Mutations in a minibinder against a bacterial HMA domain-containing protein

The target is a bacterial HMA domain-containing protein.

Target sequence: MTKVEVNYEFTAPFEEAWTGAIERLHGIYGMQLIQLAPGLDRLKVGFDASRLKITDVESQLRQAGLPLRRVD

Starting binder sequence: SLRRILSLMKDLIALVQAKAAEGSSSMENQLETARALYRELKRVADDPAAVRKVLNAIRINFKLFLNRLKKSPENHSRIISALEKVISAVESQ

Folding the sequences together gives this model.
Amino acid sequence: MTKVEVNYEFTAPFEEAWTGAIERLHGIYGMQLIQLAPGLDRLKVGFDASRLKITDVESQLRQAGLPLRRVD
Amino acid sequence: SLRRILSLMKDLIALVQAKAAEGSSSMENQLETARALYRELKRVADDPAAVRKVLNAIRINFKLFLNRLKKSPENHSRIISALEKVISAVESQ
Repeated sequence: MTKVEVNYEFTAPFEEAWTGAIERLHGIYGMQLIQLAPGLDRLKVGFDASRLKITDVESQLRQAGLPLRRVD
Repeated sequence: SLRRILSLMKDLIALVQAKAAEGSSSMENQLETARALYRELKRVADDPAAVRKVLNAIRINFKLFLNRLKKSPENHSRIISALEKVISAVESQ
């Protein structure tokens, strides 16, 4: 099992409409963790790198309409 | 009412902590988030604008957690009930 965790920050104030998109990301095969920070300003994403590539994850985040920037 | 929300969050945290001790890494992450929100709410208790922001963060984070648990094949009825109580208390503010 090769777990990768990536941290993102929102580039716009959090919108409640994004909660549905965040929940749907949990359904993606290989997704292990999607954690919204207590301040609603960051998203931590953990995935199985043997099943997903970072580019797949980021494509899904963009398709979900989440305005994110990677911050490592 | 803020004291009630804090009390309900302590109850939730205790249940999540017990489940995390069984070895669930997803519960450990949720425990960390719940504890951070609890501490932040206590820290800002005297600032009404800050309280509103933290309560909103609690509502959003806990609704995400609640929805995830409802889709789980494992029975989480106690944690679900505790989450619903916190969310209801926050929404009635």

All structures and binding changes described here are computational predictions, not experimental observations.

When introduced into the starting binder, A36V/L37F/L64A/R68H is predicted to impair binding. Leu64, on binder helix 3, lies against target Thr19, Ile22, Glu23 and Leu36, whereas the smaller alanine keeps only Glu23. His68 lacks the arginine's hydrogen bond to target His26. On helix 2, Phe37 still meets target Pro38 but Val36 does not. The binder also shifts, and no single mutation can be blamed.

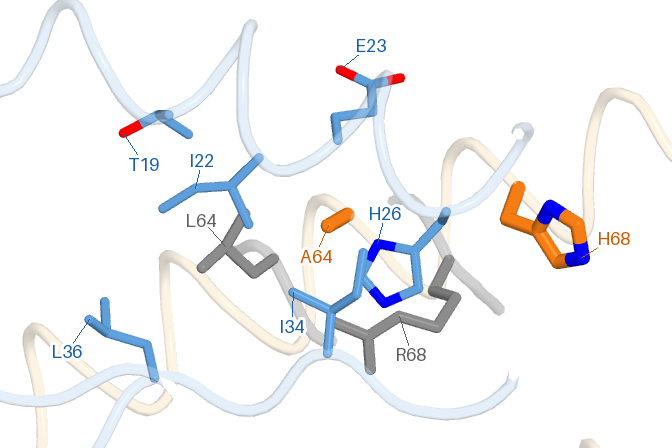
L64A and R68H near target Thr19, Ile22, Glu23 and His26, with old side chains gray, new ones orange and target residues blue. Dashes in these pictures mark polar contacts in a single prediction; the description keeps to bonds found in a majority of the models.

For A57T, the prediction is much weaker binding than the starting design. Ala57, on helix 3, rests against target Leu40, and the threonine mutant cannot be placed reliably. Branching near the backbone may fit poorly here.

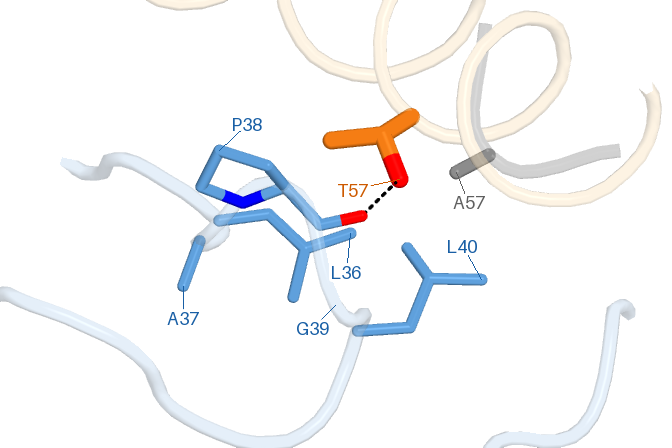
A57T beside target Pro38, Gly39 and Leu40.

Versus the starting design, R59Y is predicted to bind far worse. Arg59, also on helix 3, forms a salt bridge with target Glu16 that neutral tyrosine cannot make. This may explain the loss, although the mutant's placement is uncertain.

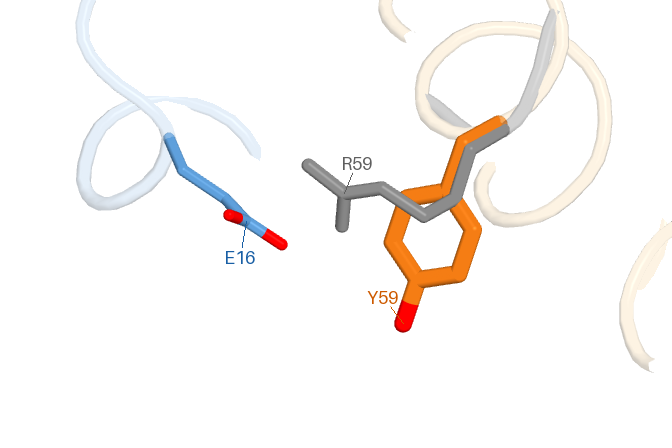
R59Y near target Glu16, overlaid on the earlier design's pose.

The likely effect of A57K is a large gain in predicted affinity. Lysine keeps the contact with target Leu40 and extends to Gly39, suggesting that a long, unbranched chain suits this loop. Binder Asn61 gains a hydrogen bond to the backbone of target Pro38, while binder Asn29 loosens from target Leu33. This mutant becomes the best design so far.

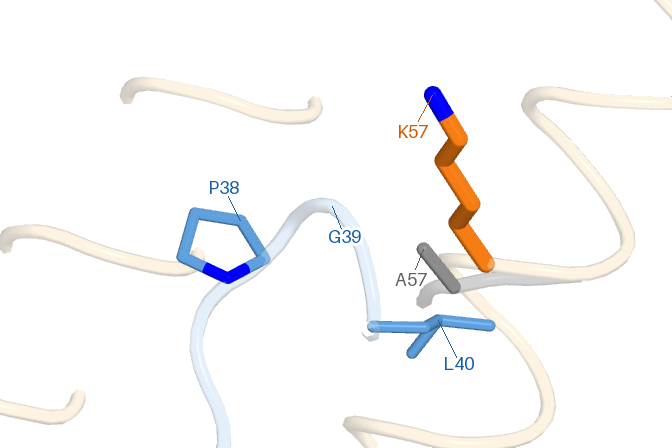
A57K beside target Pro38, Gly39 and Leu40.

L37M/K57R/R59A/L64Q is computed to be much worse than the A57K design, and yields no reliable complex. Removing the salt bridge to target Glu16 and making the binder's well-packed position 64 polar are both plausible causes.

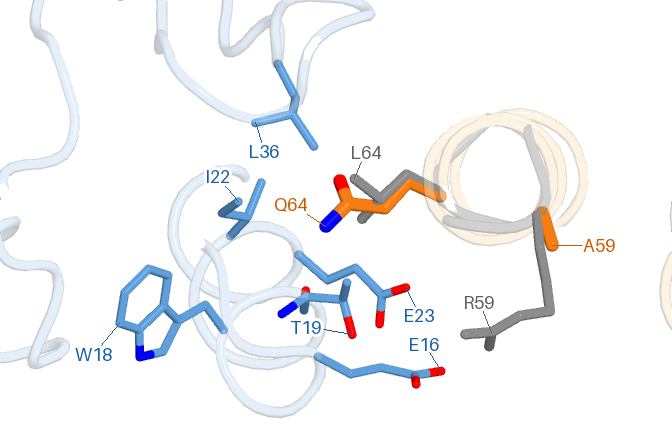
L64Q and R59A near target Glu16, Thr19, Ile22 and Leu36, overlaid on the earlier design's pose.

Introducing N29R/K57D/R59Q/R68D is predicted to impair binding severely. No dependable pose emerges, but the mutant gives up the basic side chains that meet target Gly39, Leu40, Glu16 and His26. Two become aspartates, which may suit a surface bearing Glu16 and Glu23 poorly.

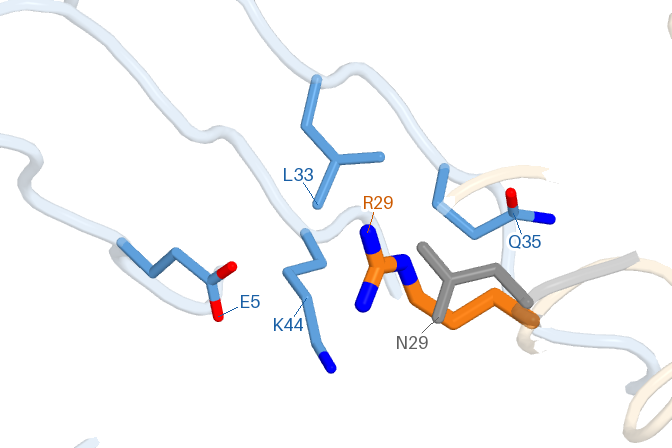
N29R near target Glu5, Leu33 and Gln35, overlaid on the earlier design's pose.

For I60D/N61H/L64M/R68M, modelled binding is greatly weakened relative to the best design so far. Binder Ile60 sits against target Phe14 and Leu40, a nonpolar patch where aspartate would probably be costly. Asn61, which bonds to the target backbone, is replaced too. The pose is too uncertain to separate these effects.

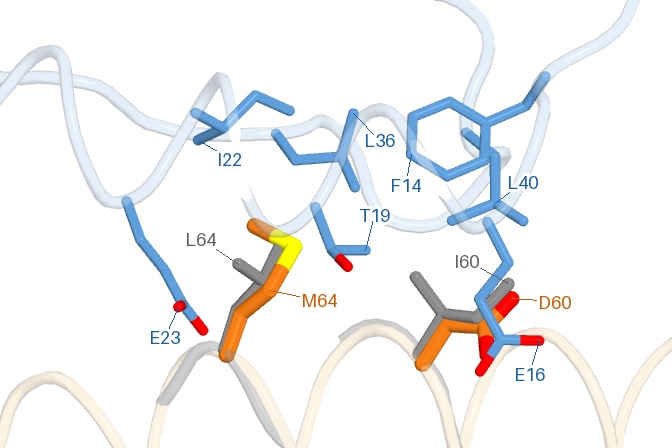
L64M and I60D near target Phe14, Thr19, Ile22 and Leu40, overlaid on the earlier design's pose.

Versus the best design so far, S25E/S26M/N29A/Q30N is predicted to bind better. On helix 2, Glu25 replaces a serine with no steady contact, forming a salt bridge with target Lys3 and touching Leu33, despite the like charge of nearby Glu5. Ala29 settles against target Gln35, Asn30 preserves the glutamine's hydrogen bond to it, and Met26 makes no lasting contact. The mutations share the credit and are carried forward with A57K as the new best design so far.

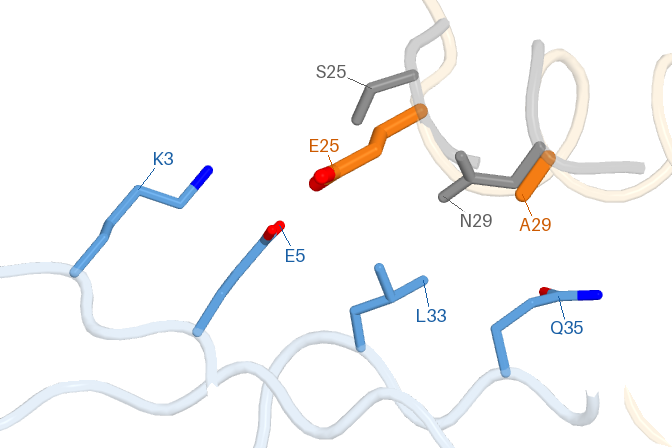
S25E and N29A beside target Lys3, Glu5, Leu33 and Gln35.

I60L probably makes no real difference to predicted affinity. Leucine retains target Phe14 and Leu40 and adds Glu16 and Thr19, while binder Lys63 gains a salt bridge to Glu16. The extra contacts bring no evident benefit, and Ile60 is kept.

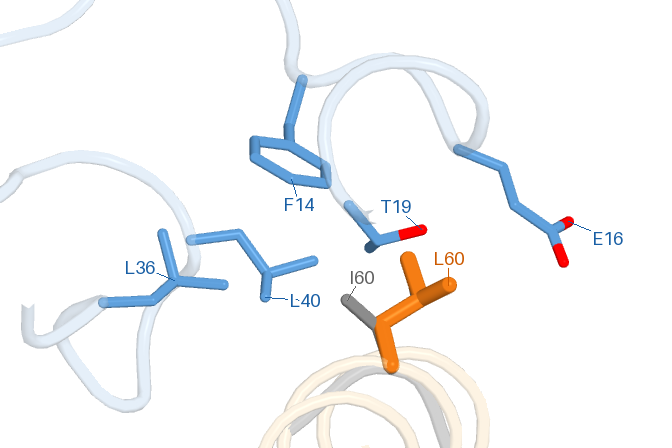
I60L among target Phe14, Glu16, Thr19 and Leu40.

K57R is computed to make essentially no difference. Arginine covers target Gly39 and Leu40 as lysine does, so either long, basic side chain appears to serve. Lys57 stays.

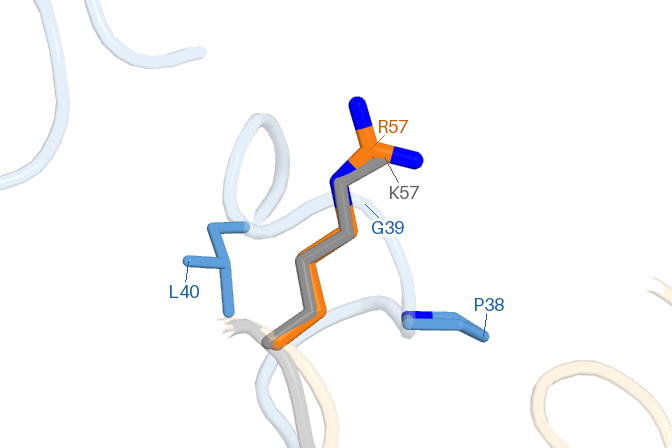
K57R beside target Gly39 and Leu40.

When introduced into this binder, A29Y/R59Q/N61S/R68L is predicted to impair binding sharply. Tyr29 adds hydrogen bonds to the backbone of target Leu36 and Ala37. However, Gln59 loses the salt bridge to target Glu16, Ser61 the bond to Pro38, and Leu68 the bond to His26. Binder Asn30 also releases target Gln35. These losses seem to outweigh the new bonds.

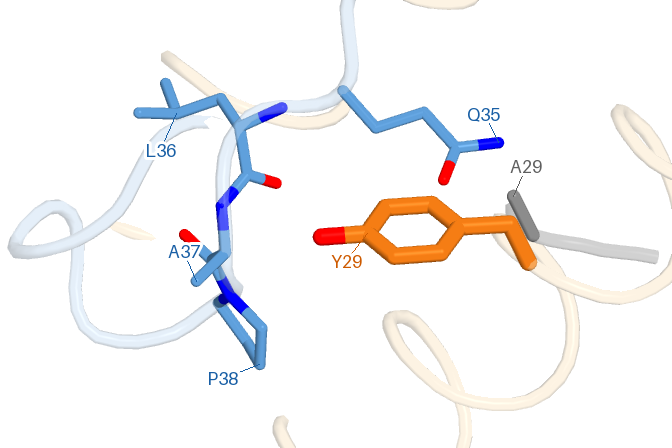
A29Y beside target Gln35, Leu36 and Ala37.

For L64E, the prediction is much weaker binding than the best design so far. Glutamate gains a hydrogen bond to target His26 but gives up the leucine's packing and sits near target Glu23. Lost nonpolar contact and charge repulsion are the likely causes.

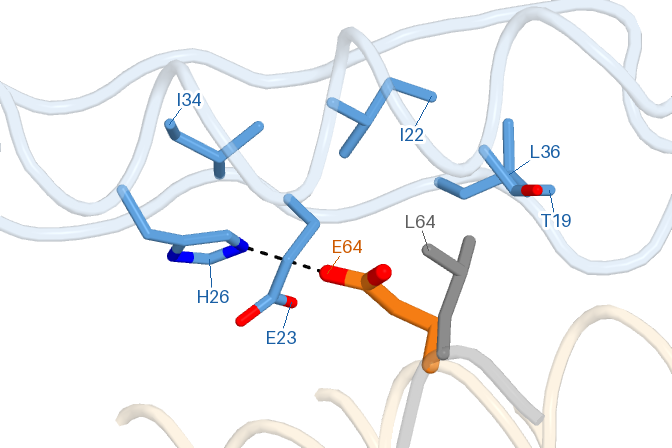
L64E among target Thr19, Ile22, Glu23, His26 and Leu36.

Versus the best design so far, E25P/K57A/R59K/I60V is expected to bind far worse. Pro25 loses target Lys3 and Leu33, and Ala57 no longer reaches Gly39, undoing the earlier beneficial mutation. Lys59 and Val60 keep their predecessors' partners, so the first two mutations are the likelier causes.

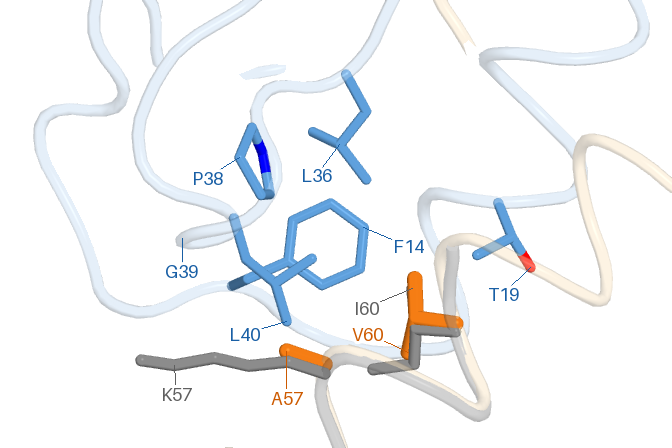
I60V and K57A near target Phe14, Gly39 and Leu40.

A29L/A36L/R59F/L64I probably brings a large loss in predicted affinity. Phe59 touches target Glu16 but cannot pair with its charge, and Ile64 keeps Thr19 and Leu36 but not Ile22 or Glu23. Although Leu29 still meets target Gln35, binder Asn30 loses its bond there, and binder positions 36 and 37 both leave target Pro38. The larger side chains may unseat helix 2.

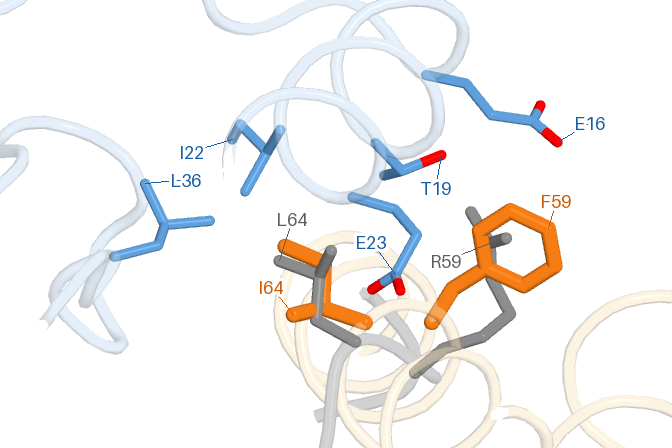
L64I and R59F near target Glu16, Thr19, Ile22 and Leu36.

E25I/N30Q/N56A/R59Q is computed to be much worse. Gln30 maintains the hydrogen bond to target Gln35, and Ala56 gives up only a marginal contact with Leu40. Ile25 and Gln59 lose the salt bridges to target Lys3 and Glu16, which probably matters more.

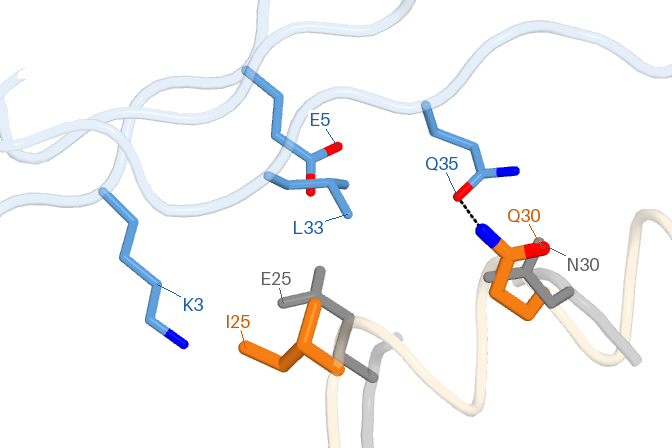
E25I and N30Q near target Lys3, Leu33 and Gln35.

Introducing E25S/K57Q/L64W/R68I is predicted to impair binding greatly. Gln57 still covers target Gly39 and Leu40, but Ser25 and Ile68 lose their partners, and Trp64 retains only target Thr19 and Ile22. Binder Ala29, Asn30 and Ala36 also disengage, perhaps because the bulky tryptophan holds the surfaces apart.

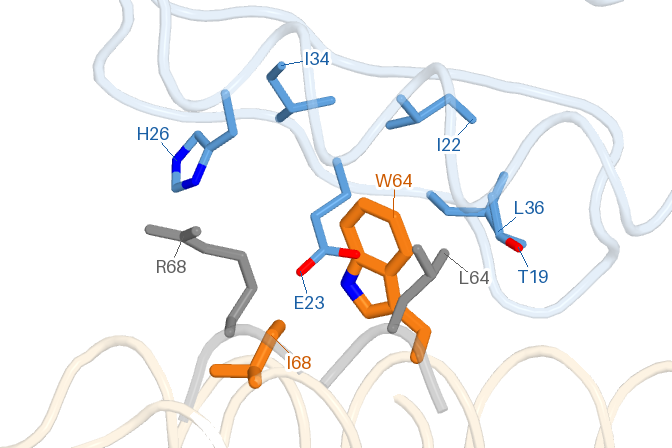
L64W and R68I near target Thr19, Ile22 and His26.

For T33R, modelled binding is much weaker than for the best design so far. Thr33, on helix 2, lies against target Pro38, where arginine may be too large. With no trustworthy pose, the contacts cannot confirm this.

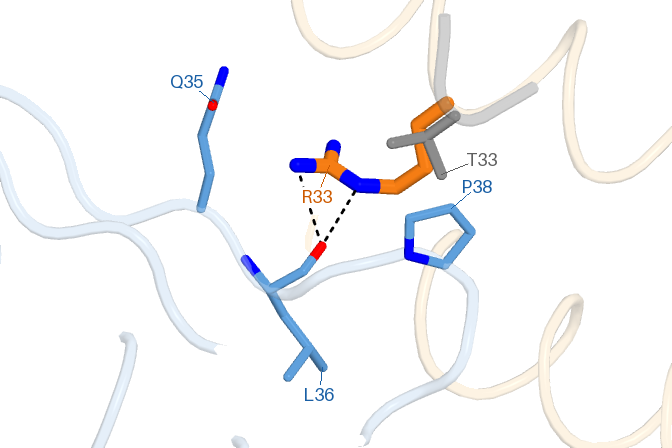
T33R near target Gln35 and Pro38, overlaid on the earlier design's pose.

Versus the best design so far, N30Y/T33V/L64Y/R68Q is predicted to bind about equally well. Tyr30 trades the hydrogen bond to target Gln35 for packing, Val33 keeps Pro38, and Gln68 still bonds to His26. Tyr64 loses target Thr19 but retains Ile22, Glu23 and Leu36 and bonds to the backbone of Ile34. These exchanges appear to balance, and none is carried forward.

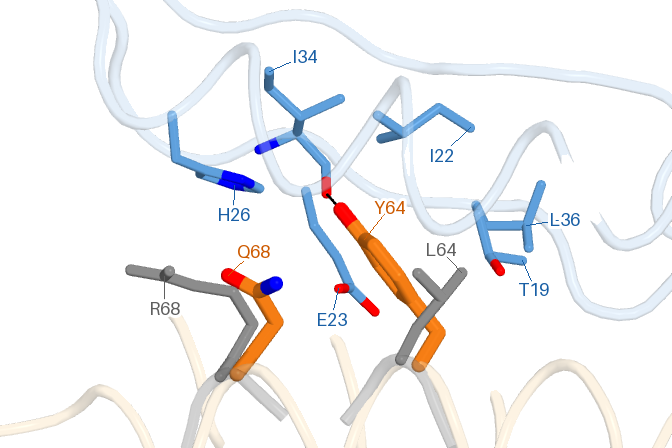
L64Y and R68Q near target Ile22, Glu23, His26, Ile34 and Leu36.

The best design overall carries S25E/S26M/N29A/Q30N/A57K. It is predicted to bind far better than the starting design, with a confidently modelled interface.

Final binder sequence: SLRRILSLMKDLIALVQAKAAEGSEMMEANLETARALYRELKRVADDPAAVRKVLNKIRINFKLFLNRLKKSPENHSRIISALEKVISAVESQ

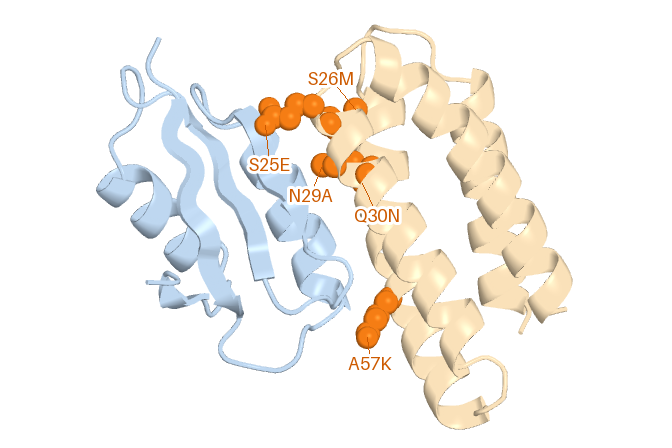
The final complex, with the target pale blue, the binder pale orange and side chains that differ from the start as orange spheres.

On binder helix 3, the predictions favor lysine or arginine at 57 over target Gly39 and Leu40, with Asn61 bonding to the Pro38 backbone. They favor Arg59 opposite target Glu16, and isoleucine or leucine at 60 against Phe14 and Leu40. Position 64 suits leucine against target Thr19, Ile22, Glu23 and Leu36, and 68 suits a hydrogen-bonding partner for His26. Tyr64 and Gln68 are tolerated in the one combination tested.

On helix 2, the predictions favor Glu25 facing target Lys3, with Ala29 and Asn30 at Gln35, though these are supported only as a group. Compact or nonpolar side chains, here Thr33, Ala36 and Leu37, cover target Pro38. The clearest changes to avoid, each strongly disfavored on its own, are threonine at 57, tyrosine at 59, glutamate at 64 and arginine at 33.